User: The target is molybdenum cofactor biosynthesis protein B from Myxococcia: MPEKESEHGGHAGARHGDASPAHRGHHHRKAAPDRVPTLVVTVSDTRTLETDTGGALVESMLREAGQPVVARRIVPDEPEAIRRALDEAIGDPGCRAVVFTGGTGVAPRDVTPDTIEPLLERVVPGFGELFRMLSYEDIGSAALLSRALAGLSAGKVVFVIPGSRGAVRLALEKLILPELGHLAGEAVKLR

The starting design is a 63-residue minibinder: QLSEEELRRIIEFARRLRRDILREYRGGEALFSDYTLELFEEAYEKFVKALEEEIEELRRRRR

Predicted starting complex, target first:
Amino acid sequence: MPEKESEHGGHAGARHGDASPAHRGHHHRKAAPDRVPTLVVTVSDTRTLETDTGGALVESMLREAGQPVVARRIVPDEPEAIRRALDEAIGDPGCRAVVFTGGTGVAPRDVTPDTIEPLLERVVPGFGELFRMLSYEDIGSAALLSRALAGLSAGKVVFVIPGSRGAVRLALEKLILPELGHLAGEAVKLR
Amino acid sequence: QLSEEELRRIIEFARRLRRDILREYRGGEALFSDYTLELFEEAYEKFVKALEEEIEELRRRRR
Repeated sequence: MPEKESEHGGHAGARHGDASPAHRGHHHRKAAPDRVPTLVVTVSDTRTLETDTGGALVESMLREAGQPVVARRIVPDEPEAIRRALDEAIGDPGCRAVVFTGGTGVAPRDVTPDTIEPLLERVVPGFGELFRMLSYEDIGSAALLSRALAGLSAGKVVFVIPGSRGAVRLALEKLILPELGHLAGEAVKLR
Repeated sequence: QLSEEELRRIIEFARRLRRDILREYRGGEALFSDYTLELFEEAYEKFVKALEEEIEELRRRRR
């Protein structure tokens, strides 16, 4: 939390920053956009739009929360295909975020985190660990094999989460939807 | 499945992670909001407690 209202003028922005302590209730329009159009990308060698229940759940949860969904894509577990999907989000001025779901286990073809992480300009520290700690309540030690990450790239928010419906529901409900506007605001705070 | 030693290593890793997260938050460098910090603290407590209970169960079974 960048609340730098303490006596130091070194915090971001003007003296106590751009906004008063009541900013969260009055001035969130610019720093925390209400709508974050999101591209949904399922990483799978085998799913189709008809069988991709995880991607469909990402889409429905976003829409239910009032967030626009730019499109749904399914790409194979190939680094080049995953990179192209990220490039689609980066190159689309109407897209502010992308959610990759799938390809996050420990098998050789689970390449989504390994492909995306080096492309992030900023990584949200602890995202994957928090996901695993929350998942541990549901599935015990199996959670320790699940990878997830979040970060910023070229003004966009990027998430990588596992593809199962349970993992999707946990990540969207607890981690993504509550932070989506805030992270989107952080993504555009460039100098 | 996990040994007592493995469980203790995971707890220690979680404690170091917590210190690092708090340092970033207090330093003003964290990307996440107060919401996520509060969620992290709650999840951390539950996680460590669950692992500590597993360790106690393992100790009970050594009899």

Where do they meet?

Model: The binder's two helices and connecting loop cover target residues R122 to L144, along with L152 and the helical stretch from K174 to E186. All structures and outcomes here are computed, not measured. Each candidate is compared with the template, the best design so far.

User: Binder E29, in the loop, makes a backbone hydrogen bond to target R122, and L51, in helix 2, rests on target Y136. Does E29D+L51N strengthen, weaken or preserve binding?

Model: Weakens it greatly, by this estimate. Both contacts fade. The shorter aspartate may unsettle the loop, and polar asparagine probably covers an aromatic ring poorly.

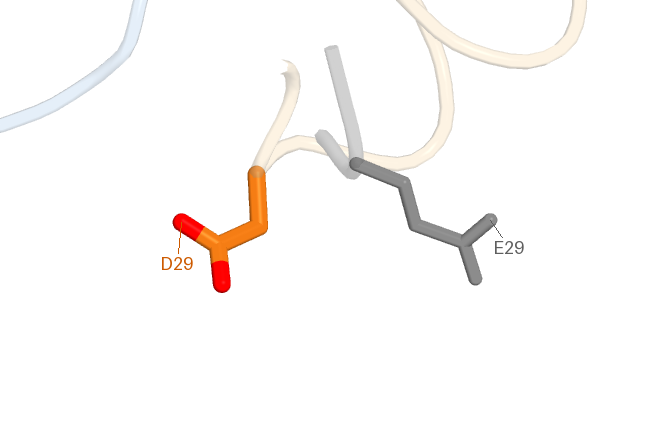
E29D, with no target residue near enough to draw; close-ups show old side chains gray, new ones orange and target residues blue. In every panel, a dashed line is a polar contact in that particular model; the discussion ignores those that don't recur across predictions.

User: Binder G27, in helix 1, has no lasting contact, while A43, in helix 2, meets target L134. What happens to affinity with G27Y+A43K?

Model: Predicted affinity falls sharply. Y27 finds no steady partner. K43 reaches target L130 and L134 and forms a salt bridge with E137, but the binder shifts and its T36 loses a backbone bond to target E179. Lysine may be too long here.

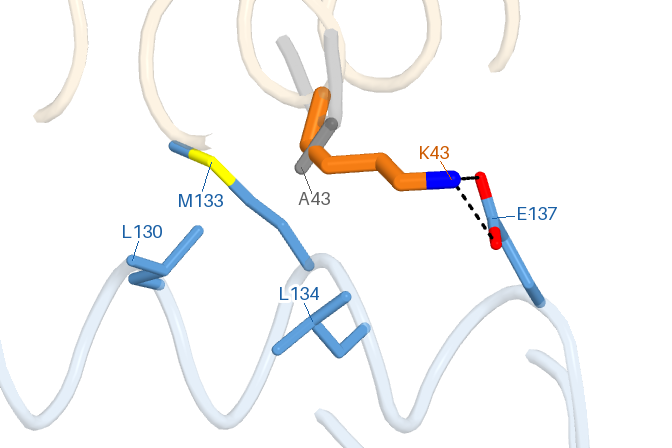
A43K beside target L130, M133, L134 and E137.

User: Binder L7, in helix 1, has no steady contact. Loop residue F32 grazes target V124, P125, E179 and H182, and Y44, in helix 2, grazes target M133. Is L7R+F32A+Y44H bad news?

Model: No, predicted binding rises, and this becomes the template. R7 brushes target Y136, A32 stays in light contact, and H44 settles against target M133, as does binder A43. Smaller side chains may let the binder sit closer, though no edit is isolated.

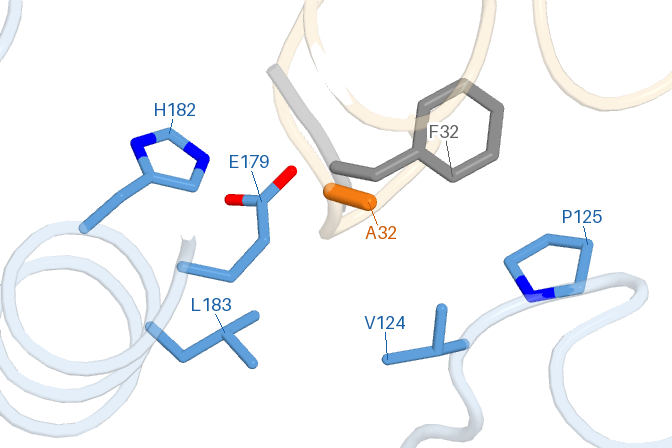
F32A near target V124, P125, E179, H182 and L183.

User: Binder S33, in the loop, hydrogen-bonds to target E179. Y35, in helix 2, bonds to target K174's backbone and leans on P178. Does S33H+Y35F favour binding?

Model: It strongly disfavours it in the prediction. H33 keeps the bonds to E179, but F35 lacks the hydroxyl that reaches K174, a plausible cost. Binder T36 also loses its backbone bond to E179.

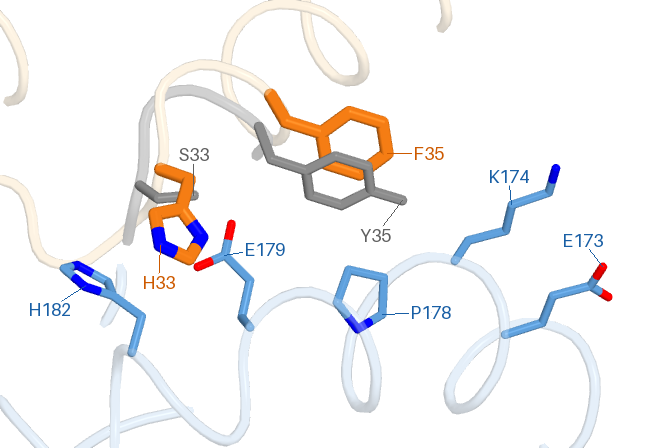
S33H+Y35F with target K174, P178, E179 and H182.

User: Binder E29 bonds to target R122, and F40, in helix 2, covers target L130 and M133. Would E29R+F40A lose grip?

Model: Yes, its modelled grip loosens greatly. R29 keeps the backbone bond, but A40 reaches only L130. Removing the ring probably leaves a hydrophobic gap.

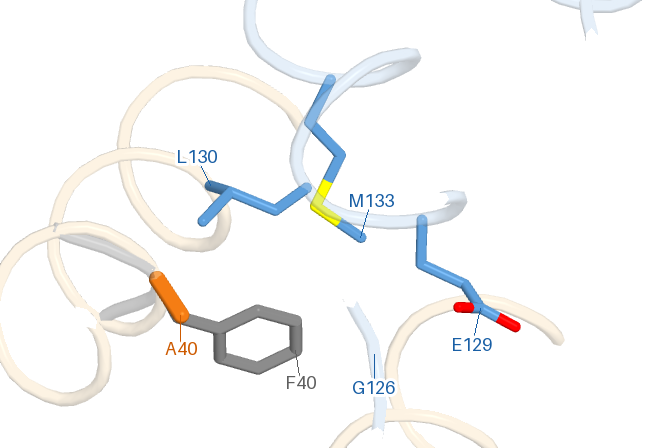
E29R+F40A's position 40 edit, facing target L130 and M133.

User: Besides F40, binder L2, near the N-terminus, touches target S141, and E54, in helix 2, hydrogen-bonds to target Y136. What's your estimate for L2P+F40L+E54T?

Model: Much weaker predicted binding. The binder has no reliable placement, so new contacts can't be read. Leucine may fill less of the ring's space, and threonine may fall short of Y136.

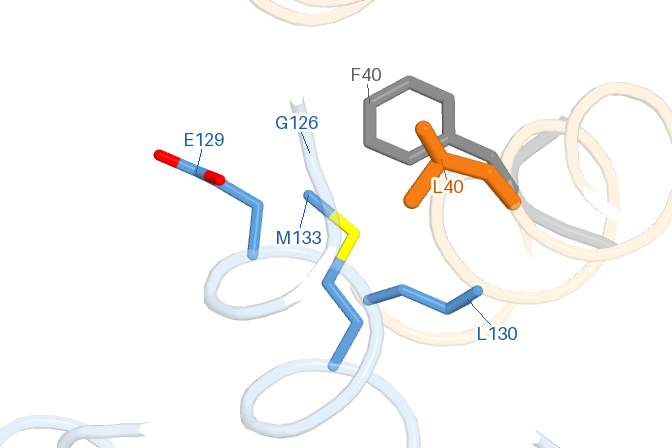
F40L by target G126, E129, L130 and M133.

User: Binder loop residue L31 nestles among target R122, V124, L152, L183 and E186. S33 bonds to target E179, and H44 meets target M133. What does L31V+S33Q+H44M do to affinity?

Model: Predicted affinity drops steeply, with no dependable docking. Valine may underfill the pocket, but any of the three could be responsible.

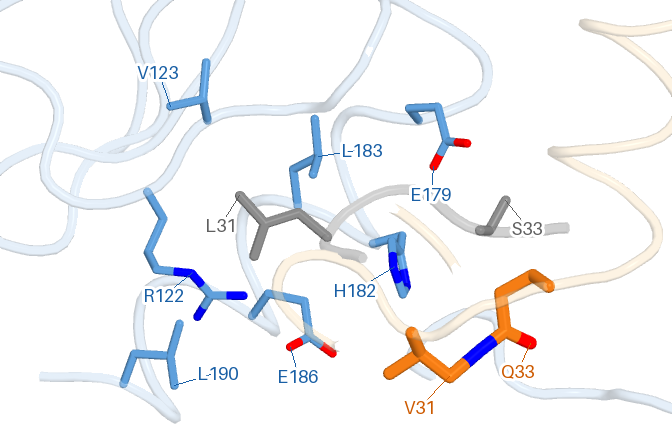
L31V+S33Q, overlaid on the earlier design's pose, near target R122, E179, H182 and L183.

User: Binder Y25, in helix 1, lies on target P125 and bonds to its backbone, while L31 fills that pocket. Is Y25V+L31W bad news?

Model: Yes, predicted binding suffers badly. V25 loses touch, and W31 lies against target V124 and P125, giving up R122, L152, L183 and E186. With the valine result, this suggests a pocket sized for leucine.

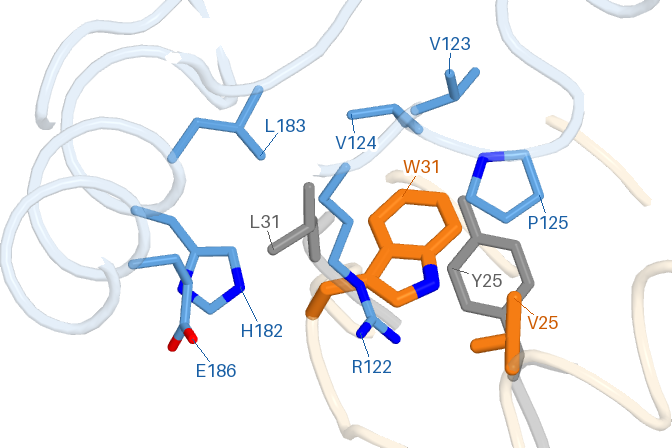
Y25V+L31W around target R122, V124, P125 and L183.

User: In helix 1, binder L17 touches target E129 and E24 touches target P125. Does L17I+E24P favour binding or disfavour it?

Model: Neither, the prediction suggests, so the template stays. I17 only skims E129, while P24 still meets P125. These contacts may be peripheral enough to tolerate change.

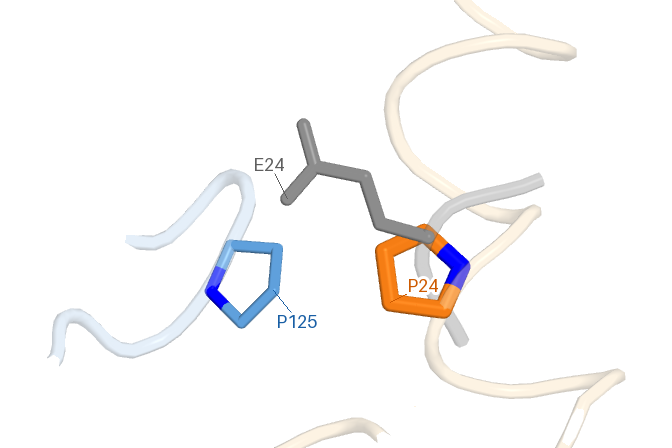
E24P next to target P125.

User: Binder R7 brushes target Y136. In helix 2, L39 sits against target L130, L134 and K174, and F40 against L130 and M133. Would R7S+L39F+F40N lose grip?

Model: Yes, its expected grip is far looser, with no trustworthy placement. Phenylalanine may crowd position 39, while asparagine puts a polar group on a greasy surface.

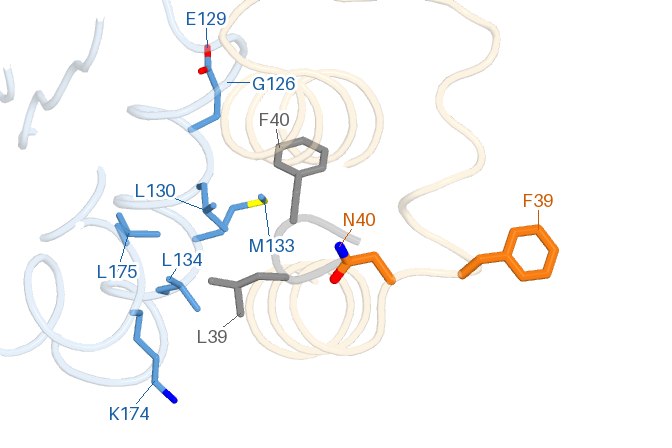
L39F+F40N, overlaid on the earlier design's pose, by target L130, M133, L134 and K174.

User: Binder R7 brushes target Y136, E24 meets target P125, and A43 fits against target M133 and L134. Does R7N+E24Q+A43L strengthen, weaken or preserve binding?

Model: Weakens it severely, by this estimate, and the binder's position becomes uncertain. Leucine, like lysine, may be too large at 43.

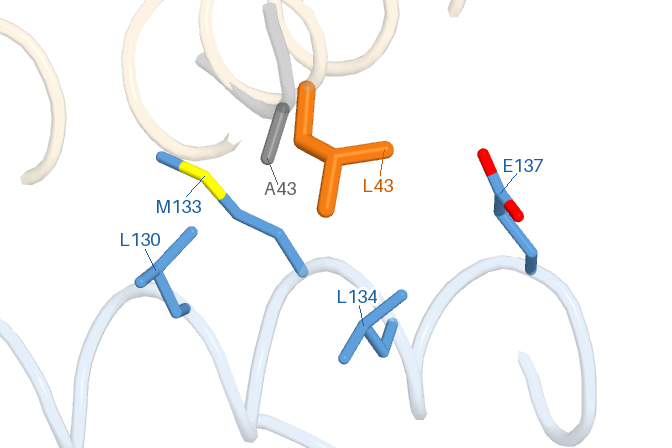
A43L facing target L130, M133, L134 and E137.

User: Binder T36, in helix 2, hydrogen-bonds to target E179, while L39 and A43 both touch target L134. What happens with T36W+L39F+A43M?

Model: Predicted affinity plunges, leaving no convincing bound arrangement. Three enlargements along one helix face may overfill the interface, though their separate effects are unknown.

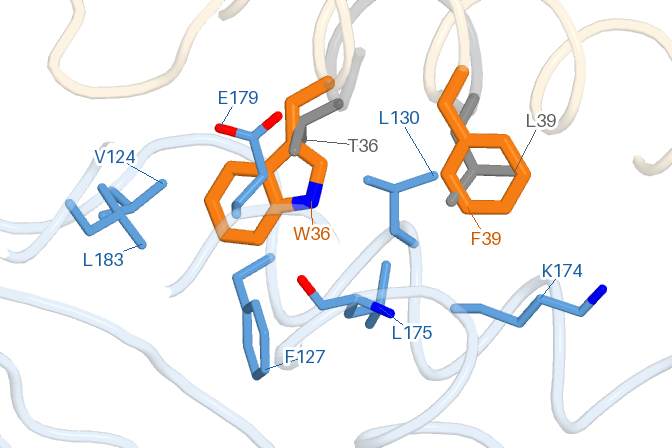
T36W+L39F among target V124, F127, L130, K174 and E179.

User: Binder I21, in helix 1, rests on target P125 and G126. E29 bonds to target R122, and L39 meets target L130, L134 and K174. Is I21L+E29Q+L39H bad news?

Model: Yes, modelled binding suffers heavily, and no clear placement emerges. Histidine's polar ring may suit those target leucines poorly; like phenylalanine, it lacks leucine's shape.

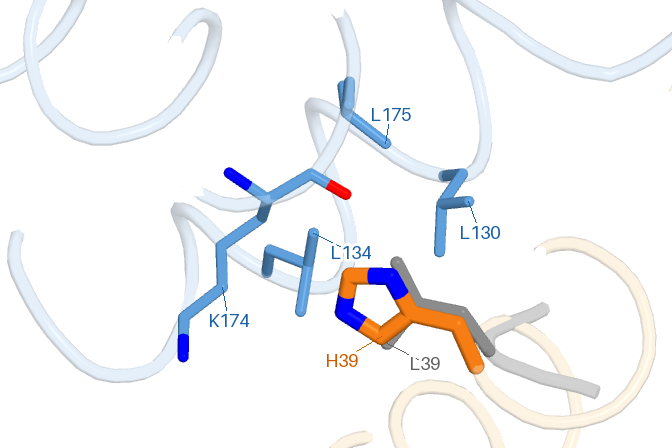
L39H beside target L130, L134, K174 and L175.

User: In helix 2, binder T36 bonds to target E179 through side chain and backbone, and K46 grazes target E137. Does T36F+K46R favour binding?

Model: Favours it, as predicted, and this becomes the template. F36 gives up the side-chain bond but keeps the backbone one and reaches target V124, G126, F127 and L130. R46 forms a salt bridge with E137. Both plausibly help. The earlier tryptophan may have been too big, or undermined by its companion edits.

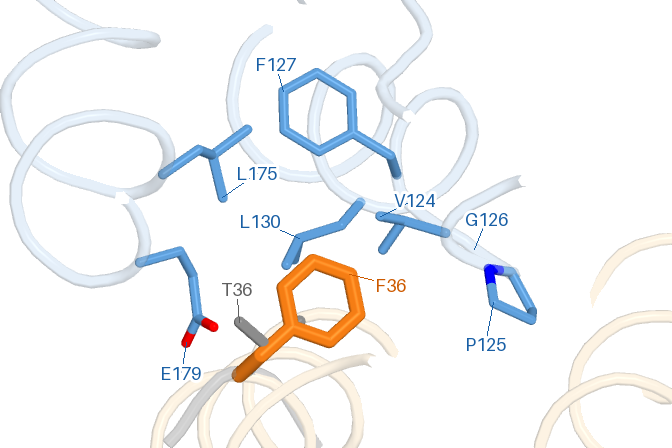
T36F among target V124, G126, F127, L130 and E179.

User: Neither binder A14, in helix 1, nor L37, in helix 2, has a steady target contact. Would A14M+L37H lose grip?

Model: No, its predicted grip tightens, making it the template. M14 reaches target E129 and M133, while H37 stays out of steady contact. Methionine's flexible length probably extends the buried surface, although binder I21 and E24 shed some contacts.

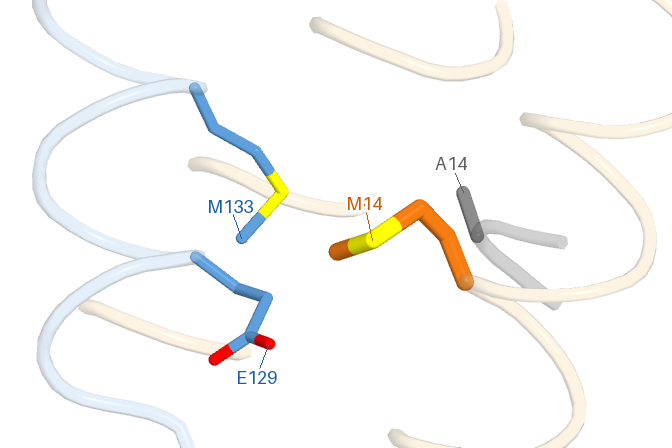
A14M with target E129 and M133.

User: Binder A32 lightly touches target V124, E179 and H182, and D34, in helix 2, has no lasting contact. What's your estimate for A32Q+D34W?

Model: It weakens predicted binding, so the template stays. W34 finds no steady partner. Q32 gains a backbone bond to H182, but binder L31 and S33 lose theirs to H182 and E179, respectively, suggesting a disturbed loop.

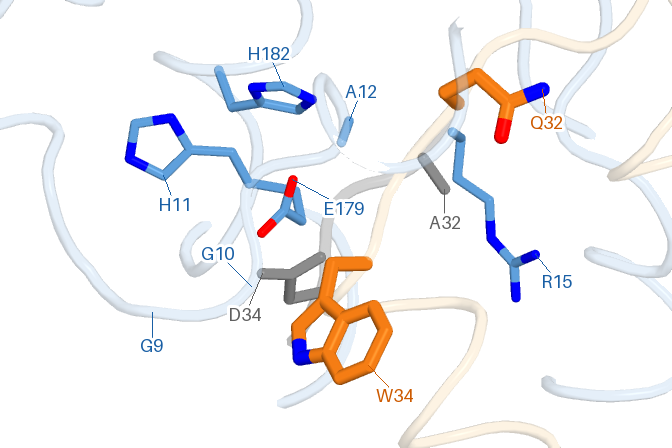
A32Q+D34W near target H11, R15, E179 and H182.

User: Which design comes out best?

Model: The one carrying L7R+A14M+F32A+T36F+L37H+Y44H+K46R, with a confidently modelled interface and far better predicted binding than the start: QLSEEERRRIIEFMRRLRRDILREYRGGEALASDYFHELFEEAHERFVKALEEEIEELRRRRR

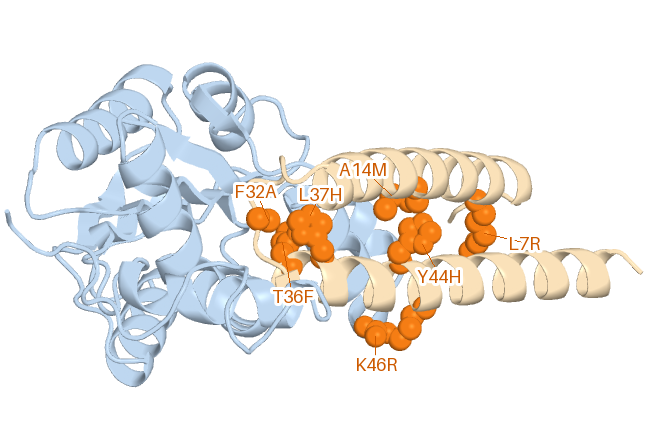
The final complex, with the target pale blue, the binder pale orange and changed side chains as orange spheres.

User: So what does this target want from a binder?

Model: The predictions favour a closely fitted hydrophobic core, though the edits come in groups, so individual preferences are inferred. Binder F36, L39, F40 and a small A43 cover target V124, F127, L130, M133 and L134, with M14 and H44 also against M133. Binder L31 fills the pocket by target L152 and L183.

Around that core, they favour polar anchors: binder S33 to target E179, Y35's hydroxyl to the K174 backbone, R46 to E137 and E54 to Y136, which binder F47 and L51 also cover. Binder positions 17 and 24 appear more tolerant.

They argue against enlarging binder A43, shrinking F40, resizing L31, putting a ring at 39 or disturbing the loop's backbone bonds.